# Mutating a minibinder against a bacterial ferredoxin

The starting design was an 81-residue minibinder that had no well-defined position on its target, a (2Fe-2S) ferredoxin from Bacillales.

Target sequence: MTTWNLSGTHHHVLICNGDICLEHGGMDVAKAIRKEIAQNNADRHIHTTLTRCNGRCDDACNVIVYPDGIWYRNVTPKLGRRIVTEHLIKGNVDPGNVSITFSEETGFMLREGAKIGRPKPDRKL

Starting binder sequence: GREAVLTDPARAADLRDQIRALAPASDPDGRRLRRAFLRLYAFENSKGYPGDDPVFPSEAAADREFALLLRLARRFGVRVQ

Here is the predicted structure of the unmutated complex.
Amino acid sequence: MTTWNLSGTHHHVLICNGDICLEHGGMDVAKAIRKEIAQNNADRHIHTTLTRCNGRCDDACNVIVYPDGIWYRNVTPKLGRRIVTEHLIKGNVDPGNVSITFSEETGFMLREGAKIGRPKPDRKL
Amino acid sequence: GREAVLTDPARAADLRDQIRALAPASDPDGRRLRRAFLRLYAFENSKGYPGDDPVFPSEAAADREFALLLRLARRFGVRVQ
């Protein structure tokens, strides 16, 4: 059985719960985000998913928002609540913890302060 | 049992604080205890939100991990209330 009807969702929030992000409080971040969404009666417009590792573990905890194309680094429960109230409800993105942005012109771009990571290799089959 | 310990905020915080104080991350068993706590905490605190993938495939798997937590806790003098 399919759990949710997602029609009308404005934001999909991916909350990294890979091992490194869990070590950095990822479940507490998830609880804070979900509680804040409920307290603002926004569950019909904001969907959340707990993910495994997203490959950005040095930026833990990672929270990713689509279709906006914004990745947040070093998310705490406090920042998670602010992401809900400021970004998801009011449309105000605070750039201080943004690690990655997306535009059609440039694709994904790392922001200043984000951990760079290793170049992805060409894979041979 | 494990649900009561891990979902009560005061009991979970006490257990977390003891693990941080008594089970150093430099010790392999200290790392295992810390990981077991984090996984069990995530499992018990993600219940009741439909659509999440479970941390453990079954209650029996979670019981086995909790048994590991209890064994390692004894080694470091961590009291699981």

All structures and effects on binding described here were computed by a structure prediction model, not measured. Each trial mutated the best design so far. Mutations always refer to the binder, and target residues are identified as such.

## Trial 1: D53->Q

The loop mutation D53->Q left predicted binding about the same. It replaced a negatively charged side chain with a longer, neutral amide, but the model could place neither version reliably on the target. The starting design was retained.

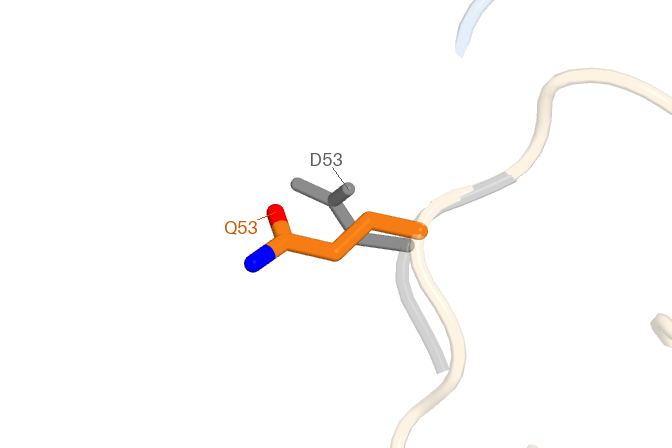
The site of D53->Q, with the old side chain in gray and the new one in orange; target residues, blue in close-ups, are too distant to appear here. Here and below, any dashes link polar atoms that lie close in one sampled model; the text follows the consensus of the predictions, so the two can differ.

## Trial 2: R35->M + Y49->F

The pair R35->M + Y49->F scored below the starting design and was dropped. It removed a positive charge from helix 3 and a hydroxyl from an aromatic loop residue, making both sites more hydrophobic. With no settled arrangement before or after, contacts could not explain the decline.

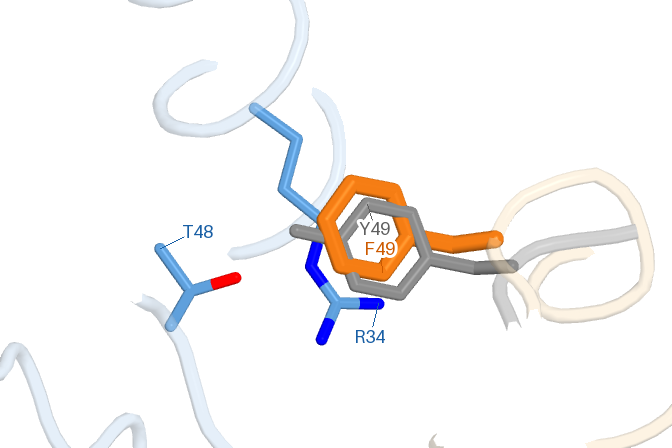
Y49->F, shown with target R34 and T48.

## Trial 3: L38->V + Y49->P

With L38->V + Y49->P, the binder was predicted to bind more weakly, and neither mutation was kept. Valine is shorter than leucine and generally less suited to a helical site such as this one in helix 3, while proline restricts a loop backbone. Either could have mattered, but the binder's placement remained uncertain.

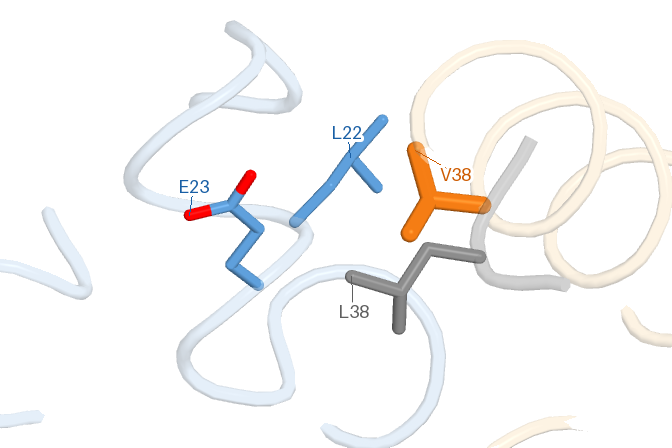
L38->V, shown with target L22 and E23.

## Trial 4: V5->A + G51->N

V5->A + G51->N scored about level with the starting design. One mutation trimmed a side chain in helix 1, and the other gave the loop an amide capable of hydrogen bonding. No dependable interface emerged, and the pair was set aside.

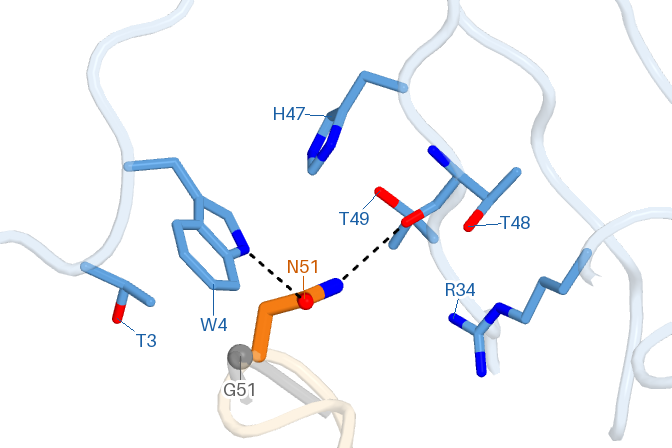
G51->N among target residues including W4, R34, T48 and T49.

## Trial 5: Y49->D + P54->N

Predicted binding was weaker after Y49->D + P54->N, so the starting design stayed. The loop exchanged an aromatic ring for a negative charge and lost a stiffening proline, with no reliable contacts to interpret. All three variants lacking Y49 had now scored lower, which suggested a role for the tyrosine, although each carried another mutation.

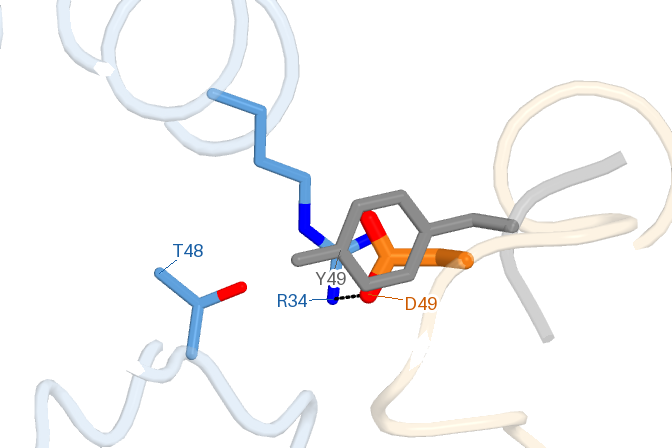
Y49->D beside target R34 and T48.

## Trial 6: N45->G

N45->G made no appreciable difference to predicted binding and was not adopted. Glycine removed a side chain from helix 3 and would allow more backbone freedom, but the binder still lacked a clear position on the target.

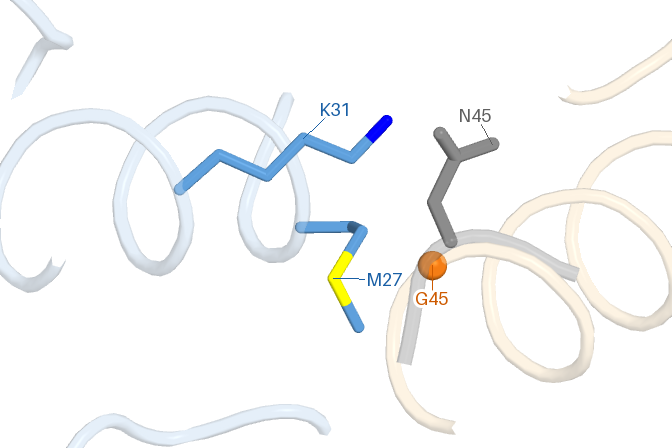
N45->G, shown with target M27 and K31.

## Trial 7: Y49->H + D52->F

By the model, Y49->H + D52->F made the design less likely to bind, and the pair was discarded. Within the loop, tyrosine gave way to a smaller ring and aspartate to a bulky hydrophobic group. The complex remained too uncertain to assign the loss to either change.

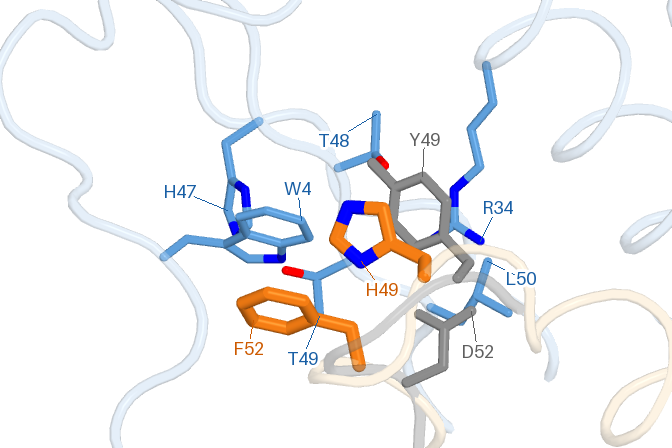
Y49->H + D52->F, with target W4, R34 and H47 through L50.

## Trial 8: R35->L + D53->Q + V55->P

R35->L + D53->Q + V55->P scored above the starting design and became the best design so far. The model now placed the binder with confidence. In helix 3, L35 rested against target D19. In the loop, Q53 made a backbone-to-backbone hydrogen bond with target strand residue L50, lay against target T51 and hydrogen-bonded to the backbone of target R52. Binder P55 only grazed that arginine.

D53->Q alone had changed little, so the gain appeared to need at least one of its companions. Proline may have steadied the loop against the strand, and leucine may have helped helix 3 settle, but their contributions were not separated. All three mutations were carried forward.

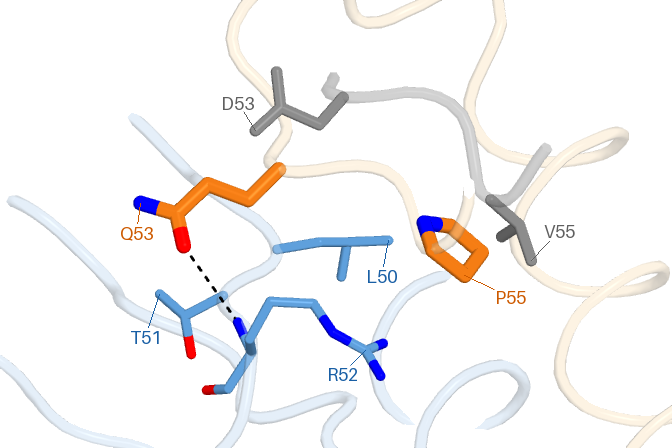
D53->Q + V55->P alongside target L50, T51 and R52.

## Trial 9: Q53->K + P54->Y

The variant Q53->K + P54->Y was predicted to bind more weakly than the best design so far and was rejected. Binder Q53 had engaged target L50, T51 and R52, while P54 had only brushed R52. After mutation, the binder's position became uncertain again. Lysine could in principle keep the backbone-to-backbone bond, so plausible causes included its positive charge near target R52 and a change in loop shape without the proline.

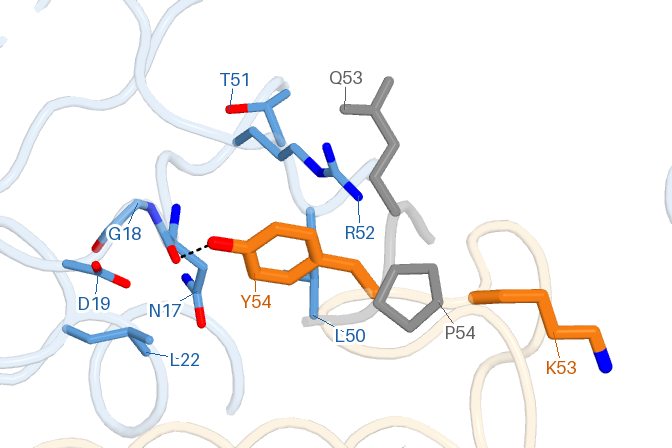
Q53->K + P54->Y, with target residues including D19, L50, T51 and R52.

## Trial 10: R16->N + L38->Y + P55->E

R16->N + L38->Y + P55->E weakened predicted binding and was not kept. In helix 2, R16 had formed a salt bridge with target D28, which neutral asparagine could not reproduce. Binder L38 had fitted against target L22 and E23, where tyrosine would need more room. P55 had made little contact, but glutamate would loosen the loop. Any of these changes might explain why the variant had no definite placement.

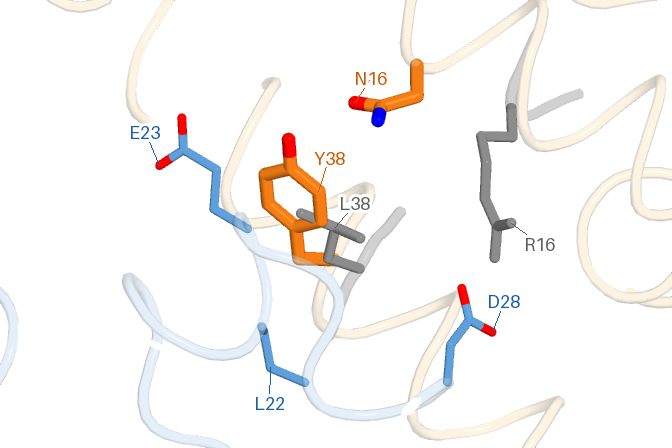
R16->N + L38->Y, shown with target L22, E23 and D28.

## Trial 11: Y41->A + S46->L + D52->E

Y41->A + S46->L + D52->E scored far below the best design so far, which was retained. In helix 3, Y41 had lain against target M27 and hydrogen-bonded to target D28 and K31, whereas S46 had only skimmed target M27 and L50. Loop residue D52 had formed a salt bridge with target R34, while also contacting target L50 and hydrogen-bonding to its backbone.

The variant could not be positioned reliably. Alanine removed both ring and hydroxyl, and glutamate kept the charge but extended it by one carbon. The large loss may have reflected disruption of helix and loop contacts together.

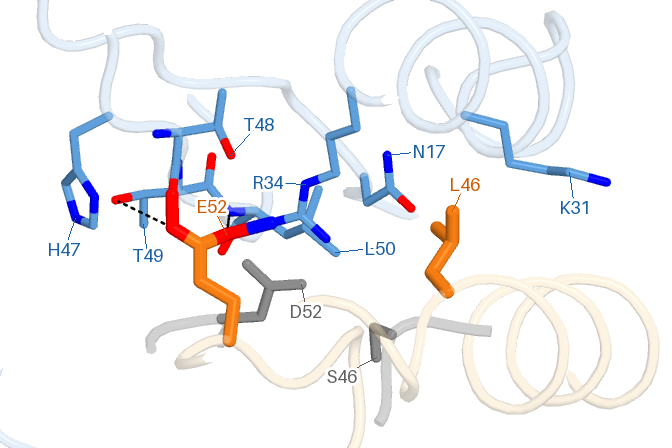
S46->L + D52->E, with target residues including K31, R34 and L50.

## Trial 12: R39->M + D52->N

Predicted binding was much weaker with R39->M + D52->N, and both mutations were dropped. Binder R39 in helix 3 had paired with target D19, and binder D52 with target R34. The replacements were of broadly similar size but neutral, and no clear interface remained. This suggested that one or both salt bridges mattered more than any relief from the repulsion between binder R39 and nearby target R52.

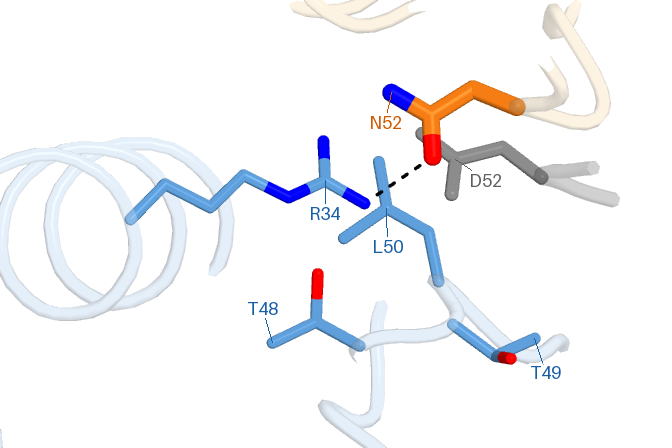
D52->N beside target R34, T48, T49 and L50.

## Trial 13: F43->Y

The single mutation F43->Y left the design far less likely to bind, by the model, so phenylalanine stayed. F43 in helix 3 had made no consistent target contact, yet one added hydroxyl cost the binder its defined position. Interface contacts did not explain this. The hydroxyl may have disturbed packing within the binder itself.

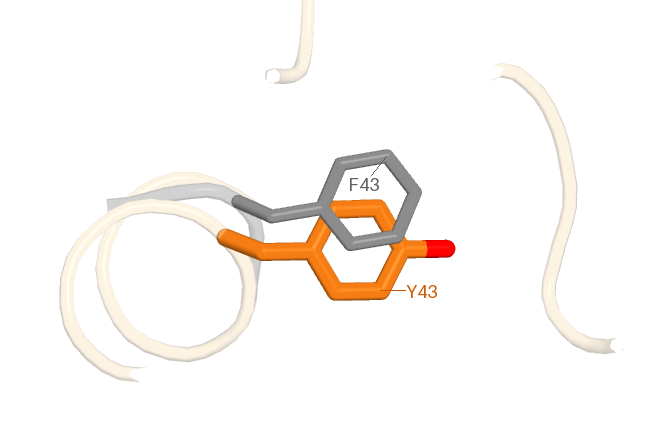
F43->Y, with no target residue near enough to be drawn.

## Trial 14: L38->I + R39->K

With L38->I + R39->K, the design was predicted to bind much more weakly, and the pair was rejected. These helix 3 neighbors had met target L22 and E23 through L38, and target D19 through R39. The replacements preserved hydrophobicity and charge, but the binder no longer docked convincingly. Shape probably mattered at one or both sites: isoleucine branches closer to the backbone, and lysine lacks the broad hydrogen-bonding group of arginine.

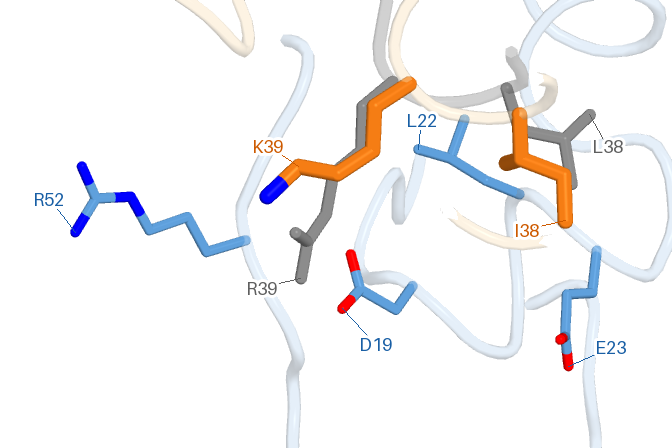
L38->I + R39->K, shown with target D19, L22, E23 and R52.

## Trial 15: L38->R + D52->F

L38->R + D52->F scored far below the best design so far and went no further. Arginine put a long, charged side chain where leucine had met target L22 and E23. Phenylalanine could not replace the salt bridge to target R34 or offer a side-chain hydrogen bond. The model found no dependable arrangement, consistent with earlier losses involving these positions, although neither had been changed alone.

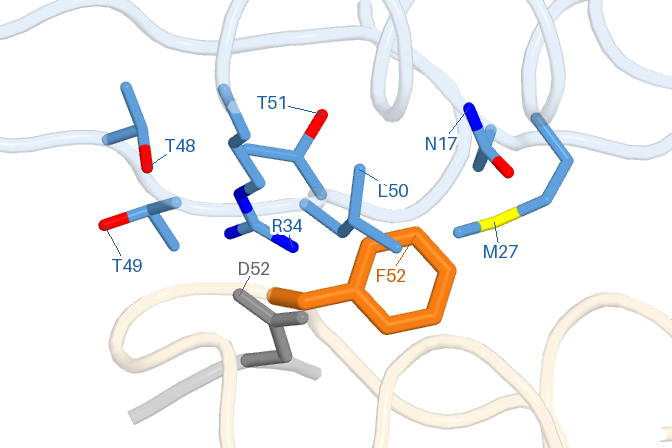
D52->F, with the variant laid onto the earlier design's pose, near target residues including R34, T49 and L50.

## Trial 16: G51->N

G51->N strengthened predicted binding and was carried forward. Glycine had made only glancing contact with target T49. Asparagine hydrogen-bonded to target W4 and T49 and to the backbone of target T48, and it also rested against W4. A small amide appeared well suited to this patch of polar groups.

The same mutation, paired with V5->A, had made no clear difference in trial 4. Its benefit plausibly depended on the loop already lying along the target strand.

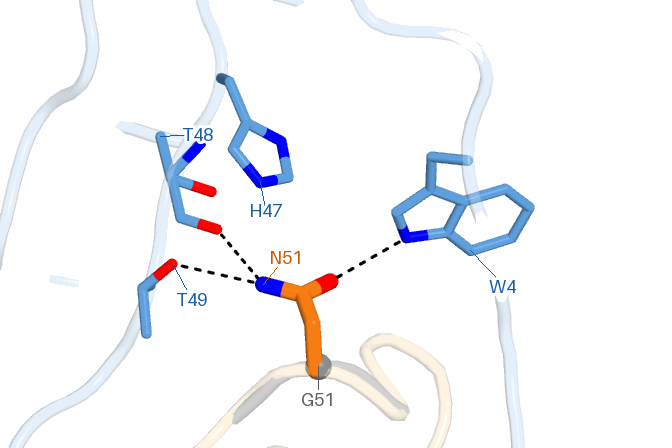
G51->N, shown with target W4, H47, T48 and T49.

## Trial 17: A12->S

After A12->S, predicted binding was essentially unchanged from the best design so far, and alanine was retained. Neither residue at this helix 2 site made lasting contact with the target, so the added hydroxyl had no evident partner there.

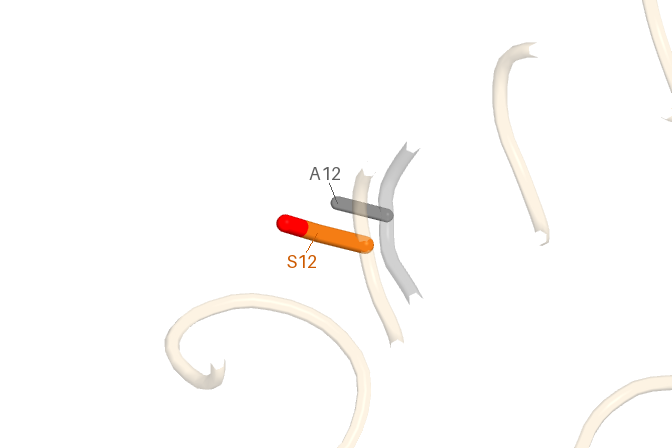
A12->S, with no target residue within drawing distance.

## Trial 18: L6->F + N45->G

The design with L6->F + N45->G was predicted to bind more tightly and became the best design so far. Position 6 in helix 1 had no persistent target contact before or after. Binder N45 had pressed against target M27, whereas G45 only brushed target M27 and R34. Elsewhere, binder Y41 gained packing against target K31, and binder N51 lost its packing against target W4.

Removing the side chain may have let helix 3 settle differently, or F6 may have altered the binder's internal packing. N45->G alone had been neutral in the starting design, and neither mutation could be credited individually here.

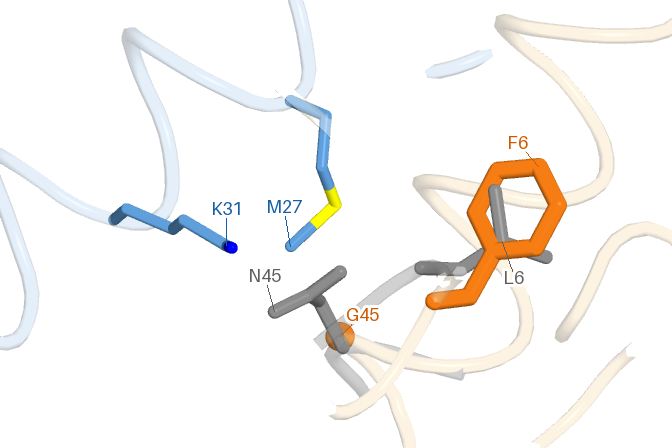
L6->F + N45->G, shown with target M27 and K31.

## Trial 19: R31->N + L38->W + P50->T

By the model, R31->N + L38->W + P50->T made binding far less likely, and none was kept. In helix 3, R31 had formed a salt bridge with target E23, and L38 had contacted target L22 and E23. Loop residue P50 had sat against target T2 and W4. The variant had no clear placement, perhaps through some combination of lost charge, crowding by tryptophan and a more flexible loop.

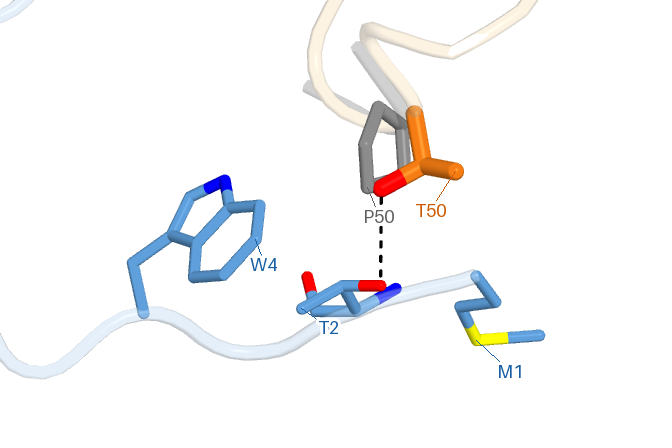
P50->T beside target M1, T2 and W4.

## The final design and what the target favored

The best design overall came from trial 18 and carried L6->F + R35->L + N45->G + G51->N + D53->Q + V55->P. It scored far above the starting design, and its interface was predicted with confidence.

Final binder sequence: GREAVFTDPARAADLRDQIRALAPASDPDGRRLRLAFLRLYAFEGSKGYPNDQPPFPSEAAADREFALLLRLARRFGVRVQ

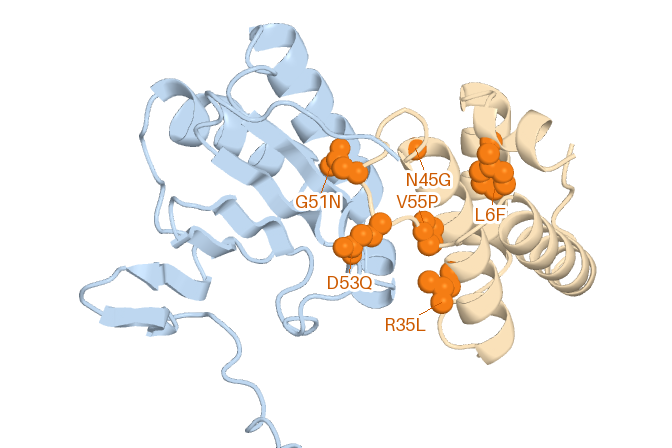
The whole final complex, with the target in pale blue, the binder in pale orange and side chains that differ from the start as orange spheres.

The predictions favored a binder that engaged two regions of the target. Against the target's helical surface, binder R16, R31 and R39 formed salt bridges with D28, E23 and D19, respectively. Among these charges, binder L35 covered target D19, L38 met target L22 and E23, and the small A42 lay against target M27. Binder Y41 packed along target M27, D28 and K31 and hydrogen-bonded to D28.

Along the target strand, the predictions favored a loop with closely matched polar groups. It offered an amide at 51 for target W4, T48 and T49, an aspartate at 52 for target R34 and L50, and a glutamine at 53 spanning target L50 to R52. Just before these, the rings of binder Y49 and P50 rested on target R34 and on target T2 and W4, respectively.

The predictions argued against removing the salt-bridging charges, stripping the ring from Y41, or replacing L38, Y49, D52 or the loop prolines, although that evidence came from combined mutations. Even conservative replacements were risky, including F43->Y at a site with no consistent target contact. Overall, the model favored arginines opposite the target's acids, leucine and tyrosine for packing, and a polar loop that hydrogen-bonded to the target backbone.